User: The target is a rhodanese domain-containing protein from Actinomycetota, possibly just one domain of it: MAVGTNRRTLEELLDAARARIKQLEPAQAFAEAERGAVLIDIRSDFDRERDGIIPGSLHIPRTVLEWRLDPESSWRNPHVGGLDEQILLLCDHGFSSSFAAANLIDLGFARAGDIVGGFAAWQAAGLPTSPSPRYRRQPGEPAGMRPADP

The starting design is a 93-residue minibinder: MEDDKYIEELKQLAEQVKAGKGDLKELADLFSYLLQNHPPSYNAEAIKIVHKVGFLTEEEVSEFLKARDNSKKYYRYQRRIVIRLYYRYRKKR

The two are predicted to dock like this:
Amino acid sequence: MAVGTNRRTLEELLDAARARIKQLEPAQAFAEAERGAVLIDIRSDFDRERDGIIPGSLHIPRTVLEWRLDPESSWRNPHVGGLDEQILLLCDHGFSSSFAAANLIDLGFARAGDIVGGFAAWQAAGLPTSPSPRYRRQPGEPAGMRPADP
Amino acid sequence: MEDDKYIEELKQLAEQVKAGKGDLKELADLFSYLLQNHPPSYNAEAIKIVHKVGFLTEEEVSEFLKARDNSKKYYRYQRRIVIRLYYRYRKKR
């Protein structure tokens, strides 16, 4: 007899995350950023140094994202505004950013979303990029404050 | 240590762009690099340079002055002006 499973596939998890967020094509995200949306790059320092950045984006690596954004976290990045901010996440290809944006919805960022296709799609669309900044930490970001795994 | 030569480079690019000889993308790239990598005390000069040649609006300079003494406001200003700069540039092309 076949035994059923309670697991969900990656595609099912991704679909569920995407159903809860707003996904914008790169050009749409660029227009919203011009209107005040906060672009958050969740890629590693390595990816940023290798491929460049979106000018004006805020860097918060995926591994610490929730600790930097939760309004009640003592590790909060002071440069992110309140829960009413439109936050648009980008990763390399637009997959992990969808999961991360769903987490931000749970934290109360009702306008959280991501960029379809991530940095790669942004580049393919011919939108602006620049070299990674000389300073790796964002102003006000606590040095070495990485949450321990639960 | 960073060399202050970038301010002189910015002046030269801005004047060339004003005269119709320069590359507006190079000016945008250098100005955004300076904004992203330096504090408001350093970037006050860069703001003046690009404003003098018409690359920033009067309101954008006023926003800088209001934000320069508050790091949270300044960092928001920095990100927003960089994005607006590139959006403005791309729309005109």
């Amino acid at each position: 007899m076949a035994v059923g499973t309670n697991r969900r596939t990656l595609e099912e998890l991704l679909d569920a995350a995407r159903a809860r967020i707003k996904q914008l094509e790169p050009a749409q995200a660029f227009a919203e950023a011009e209107r005040g949306a906060v672009l958050i790059d969740i890629r590693s320092d390595f990816d940023r140094e290798r491929d460049g950045i979106i000018p004006g984006s805020l860097h918060i690596p995926r591994t610490v994202l929730e600790w930097r954004l939760d309004p009640e976290s003592s590790w909060r990045n002071p440069h992110v505004g309140g829960l009413d901010e439109q936050i648009l996440l980008l990763c390399d290809h637009g997959f992990s950013s969808s999961f991360a944006a769903a987490n931000l919805i749970d934290l109360g960022f009702a306008r959280a979303g991501d960029i379809v296709g991530g940095f790669a799609a942004w580049q393919a669309a011919g939108l602006p990029t620049s070299p990674s900044p000389r300073y790796r930490r964002q102003p006000g970001e606590p040095a070495g404050m990485r949450p321990a795994d639960p | 240590m960073e060399d202050d030569k970038y301010i002189e480079e910015l002046k030269q690019l801005a004047e060339q762009v004003k005269a119709g000889k320069g590359d507006l993308k190079e000016l945008a790239d250098l100005f955004s690099y300076l904004l992203q990598n330096h504090p408001p005390s350093y970037n006050a000069e860069a703001i003046k340079i690009v404003h003098k040649v018409g690359f920033l609006t009067e309101e954008e300079v006023s926003e800088f002055l209001k934000a320069r003494d508050n790091s949270k406001k300044y960092y928001r200003y920095q990100r927003r002006i960089v994005i607006r700069l590139y959006y403005r540039y791309r729309k005109k092309r």

How does it sit?

Model: Every structure and binding outcome here is a computational prediction, with nothing measured. The binder docks through helix 5. Its Lys72, Tyr75 and Arg79 lie along the target's His79, Leu58 and Gly56, while Ile83, Arg84 and Tyr87 meet the target helix bearing Phe30 and Glu34. Binder Val82 and Tyr86 cover target Pro55, and binder Arg90 hydrogen-bonds to the backbone of target Gly126.

User: Would N37I+R90A change how it binds?

Model: Yes, predicted binding is far weaker, with no reliable pose. Binder Asn37, in helix 2, has no lasting contact to lose, but alanine at 90 cannot replace arginine's hydrogen bond or its packing on target Leu127 and Pro128. That may be the cost, though the mutations are not separated. The start remains the working design.

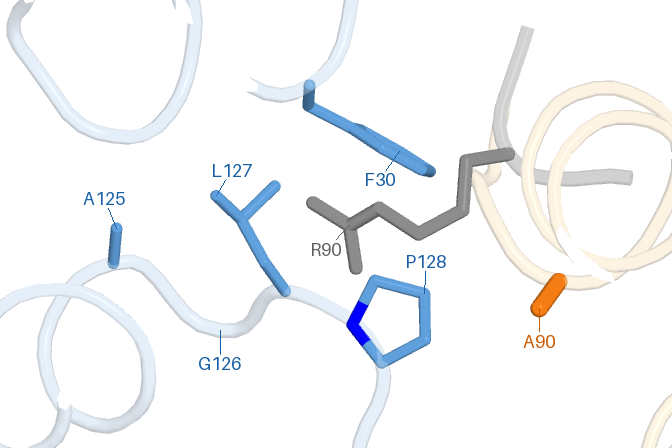
R90A overlaid on the earlier pose near target Gly126, Leu127 and Pro128, with the old side chain gray, the new orange and target residues blue. Throughout, dashed lines are the polar contacts of just the one model drawn; the description keeps to bonds found in a majority of the models.

User: How does Q36G+Y75F compare with the working design?

Model: It is predicted to bind more weakly, so it is dropped. Binder Phe75 keeps tyrosine's contacts with target Leu58, His79 and Pro139. Position 36, in helix 2, trades a glancing touch on target Gly56 for one on Pro139, and binder Arg79 leaves Leu58. Glycine may also loosen the helix.

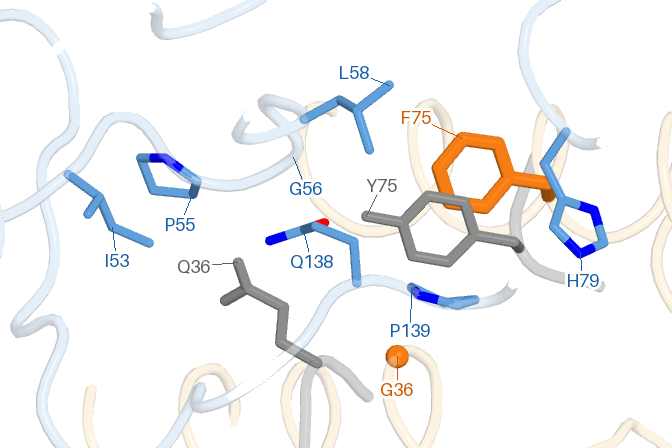
Y75F and Q36G with target Gly56, Leu58, His79 and Pro139.

User: Is Y33Q+Y87R worth pursuing?

Model: Yes, modelled binding improves, and this becomes the working design. Binder Arg87 gives up tyrosine's contact with target Ala31 but keeps Phe30 and forms a salt bridge with Glu34. In helix 2, Gln33 packs against target Pro133 and hydrogen-bonds to the Arg134 backbone, where tyrosine had no stable contact. The pose shifts, loosening some helix 5 packing while binder Tyr6 reaches target Tyr135 and binder Glu9 pairs with Arg134. Either mutation could drive the gain.

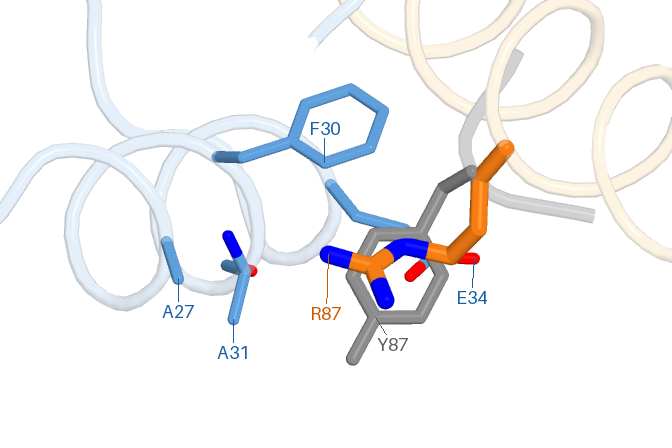
Y87R beside target Phe30, Ala31 and Glu34.

User: Should Y6E go into affinity maturation?

Model: No, it is expected to weaken binding. In helix 1, glutamate gains a salt bridge to target Arg134 but loses the ring's packing on Tyr135. Binder Gln33 and His38 also lose hydrogen bonds to those residues. The aromatic contact seems worth more than another exposed charge pair.

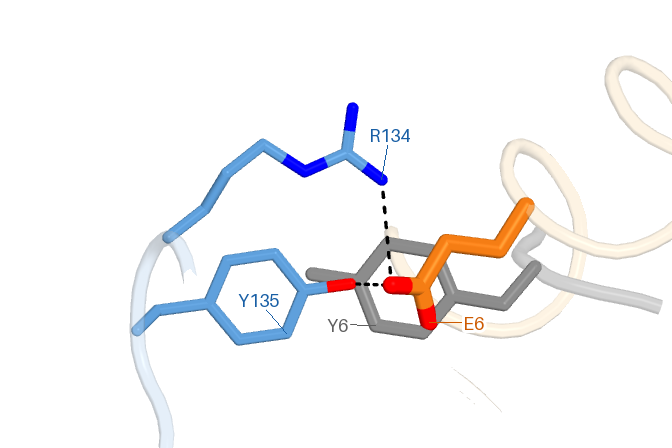
Y6E with target Arg134 and Tyr135.

User: Would E9Y+L34Y make any difference?

Model: Yes, predicted binding falls sharply and no convincing pose emerges. Tyrosine at binder position 9 cannot keep the salt bridge to target Arg134. Binder Leu34 only grazes target Tyr135, and a larger ring there might crowd helix 2. Both stay out.

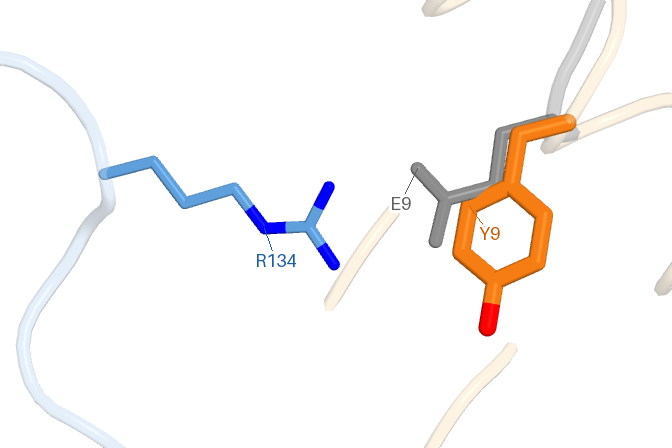
E9Y superimposed on the earlier pose beside target Arg134.

User: Describe how Q33M+K72R binds relative to the working design.

Model: Far more weakly in the predictions, with no dependable pose, so it is set aside. Methionine lacks the amide of binder Gln33, which bonds to the target's Arg134 backbone. Binder Lys72 merely brushes target Gly81, Gly82 and Glu85, and arginine keeps its charge, making position 33 the likelier cause.

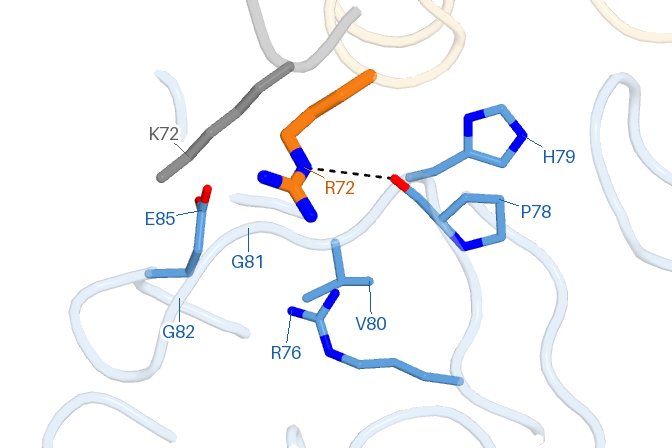
K72R near target Gly81, Gly82 and Glu85.

User: Is N37L+R90H worth taking further?

Model: No, computed binding is worse. Binder Leu37 packs on target Tyr135 as asparagine does, and His90 keeps target Pro128 while adding a hydrogen bond to Gly126. However, binder His38 loses Tyr135 and binder Gln36 loses target Gly56, suggesting a disturbance around the end of helix 2.

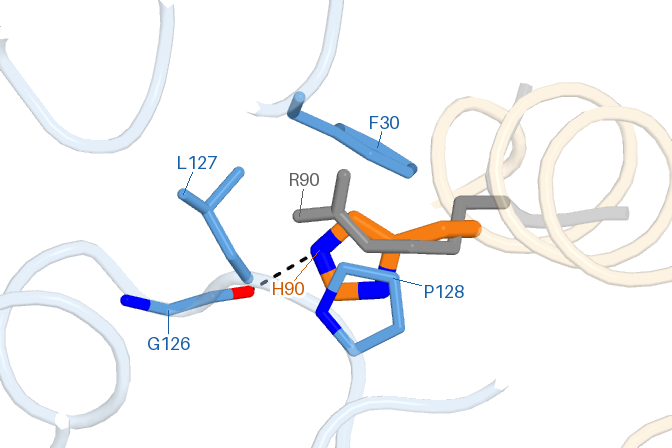
R90H with target Gly126, Leu127 and Pro128.

User: Does K72N+Y86Q belong in a maturation round?

Model: No, it is predicted to undermine binding badly, leaving the pose unresolved. Binder Lys72 is peripheral, but Tyr86 lies against target Pro55 and Pro128 and hydrogen-bonds to Ser130. Aromatic rings pack well on proline, so losing that flat surface is a plausible cause.

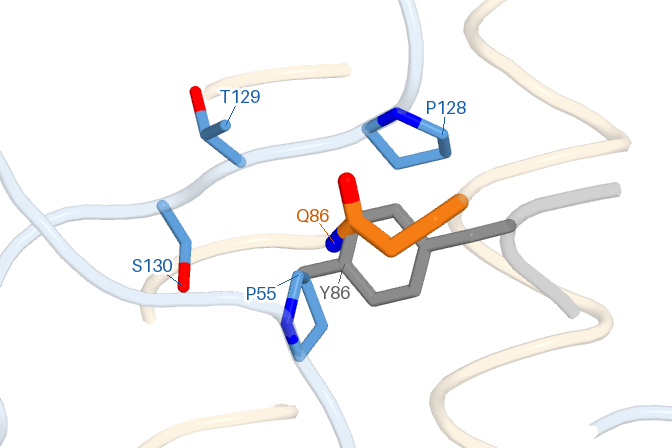
Y86Q among target Pro55, Pro128 and Ser130.

User: Would Q33M+Y86W bind any differently?

Model: Yes, much more weakly in the model, and it is discarded. Binder Trp86 keeps both prolines but only packs against target Ser130, without the hydrogen bond. Met33 leaves target Pro133 and Arg134 for Tyr135 and Arg137. The pose moves, and binder Lys25 loses its bond to the target's Thr129 backbone. Both designs with Q33M fare poorly, though neither isolates it.

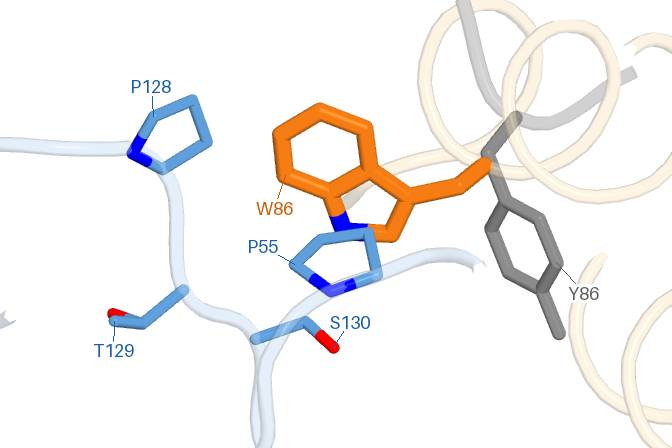
Y86W near target Pro55, Pro128 and Ser130, with the old binder laid onto the new pose.

User: How does Q36M compare?

Model: It is predicted to bind more tightly and becomes the working design. Binder Gln36 both packs on target Gly56 and hydrogen-bonds to its backbone; methionine keeps only the packing. Binder Gln33 also loses its bond to target Arg134. The contacts alone don't explain the gain, but a flexible nonpolar side chain may be easier to bury here.

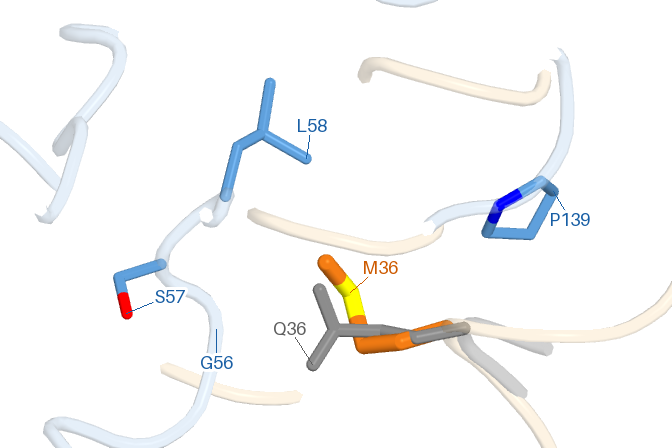
Q36M beside target Gly56, Leu58 and Pro139.

User: Is N37A+I83L worth pursuing?

Model: No, it is expected to bind worse. Binder Asn37 touches target Tyr135 and Pro139, while the shorter alanine reaches only Tyr135. Leu83 meets target Phe30, Ala33 and Glu34 just as isoleucine does. The visible loss is at 37, although leucine's different shape could contribute.

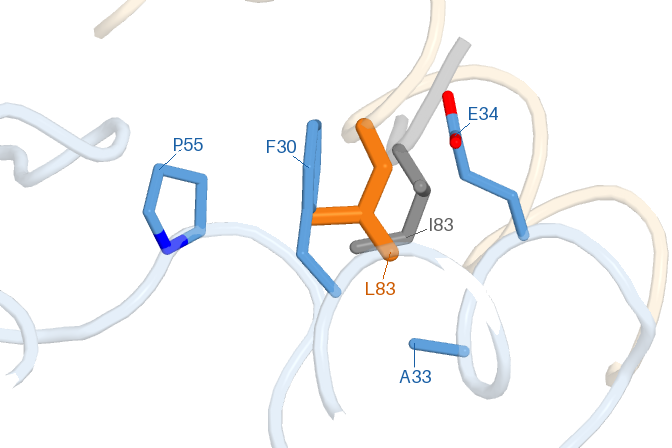
I83L against target Phe30, Ala33 and Glu34.

User: Should Q33R+R79L go into affinity maturation?

Model: No, predicted binding suffers greatly, and the binder finds no clear placement. Binder Arg79 packs on target Val38 and hydrogen-bonds to the His79 backbone, which leucine's side chain cannot do. Replacing binder Gln33, which rests on target Pro133, with arginine also puts positive charge near target Arg134. Either could hurt.

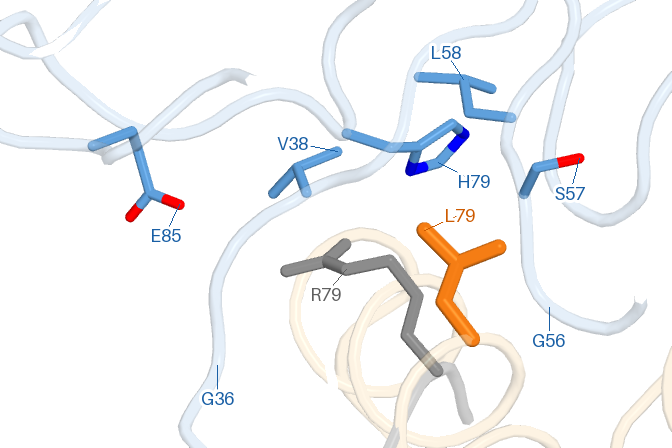
R79L near target Val38, Leu58 and His79.

User: Would E9D+I83A alter binding?

Model: No, it is essentially unchanged in the predictions, so the working design stays. The shorter binder Asp9 loses the salt bridge to target Arg134, and Ala83 keeps target Ala33 and Glu34 but loses Phe30. Binder Arg76 and Arg79 gain hydrogen bonds to the backbone of target Arg35 and Gly36, perhaps compensating. The Glu9 bridge thus looks dispensable here.

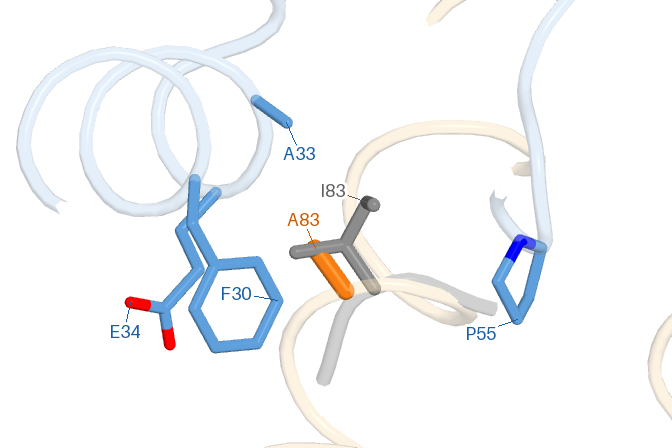
I83A with target Phe30, Ala33 and Glu34.

User: Describe how E9L+N37D binds against the working design.

Model: Far more weakly, by prediction, and without a trustworthy pose, so neither is kept. Leucine at binder position 9 removes the bridge to target Arg134, but the previous design tolerates that loss. Leucine's hydrophobicity may be the problem, or the charge of Asp37 where neutral asparagine packs against target Tyr135 and Pro139.

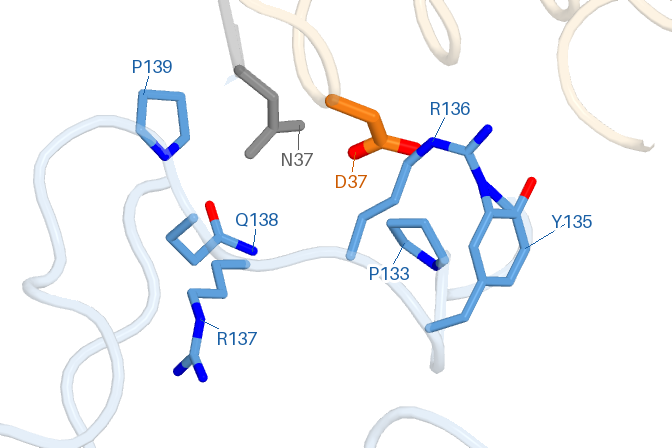
N37D near target Tyr135, Arg137 and Pro139.

User: Is R80V+R90Q worth pursuing?

Model: Yes, modelled binding improves, and both carry forward. Binder Arg80 has no persistent contact, whereas valine lightly touches target Ala33, Glu34 and Gly36. Gln90 keeps arginine's hydrogen bond to target Gly126 and its packing on Pro128. Binder Gln33, Arg76 and Arg79 gain hydrogen bonds to the target backbone. Less positive charge may let helix 5 settle better, but neither mutation can be credited alone.

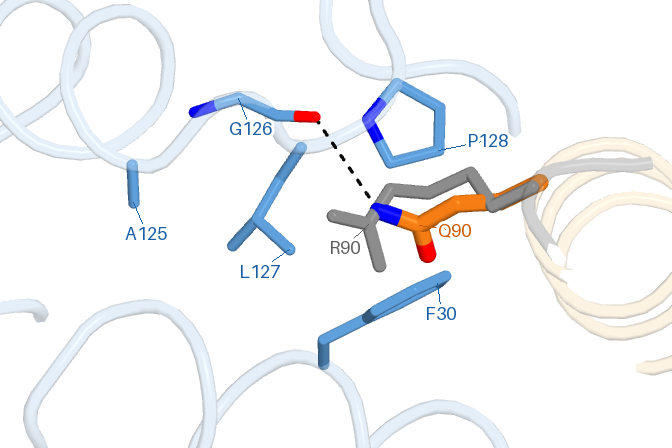
R90Q with target Gly126, Leu127 and Pro128.

User: Which design is best overall?

Model: That last one, carrying Y33Q+Q36M+R80V+Y87R+R90Q. It is predicted to bind far better than the start, with a confidently modelled interface.

Its sequence is: MEDDKYIEELKQLAEQVKAGKGDLKELADLFSQLLMNHPPSYNAEAIKIVHKVGFLTEEEVSEFLKARDNSKKYYRYQRVIVIRLYRRYQKKR

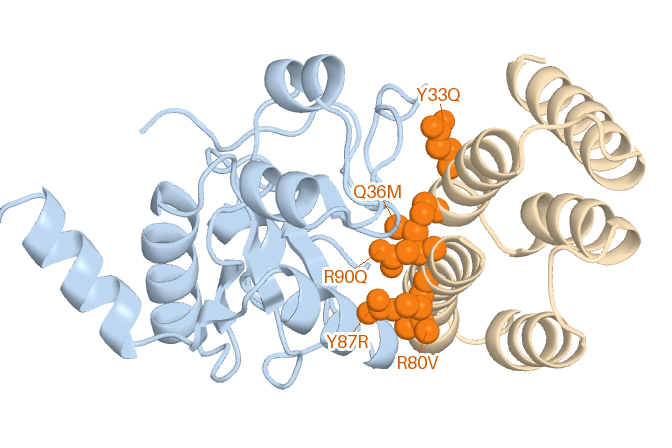
The whole final complex, with the target pale blue, the binder pale orange and side chains that differ from the start as orange spheres.

User: What does this target want from a binder?

Model: The predictions favor a helix that combines packing with hydrogen bonds to exposed target backbone. On binder helix 5, that means tyrosine at 75 by target His79, arginines at 76 and 79 reaching backbone, and Val82 and Tyr86 over target Pro55. Binder Arg87 complements target Glu34, position 83 takes isoleucine or possibly alanine, and a hydrogen-bond donor such as Gln90 suits target Gly126.

They also favor a second grip from helices 1 and 2, with binder Tyr6 and Asn37 on target Tyr135, Gln33 along target Pro133 and Arg134, and nonpolar Met36 on target Gly56.

The clearest thing to avoid is trading binder Tyr6 for glutamate. Replacing Gln33, Asn37, Arg79 or Tyr86, or putting a large hydrophobic residue at 9, also accompanies weaker predicted binding, though always alongside another mutation.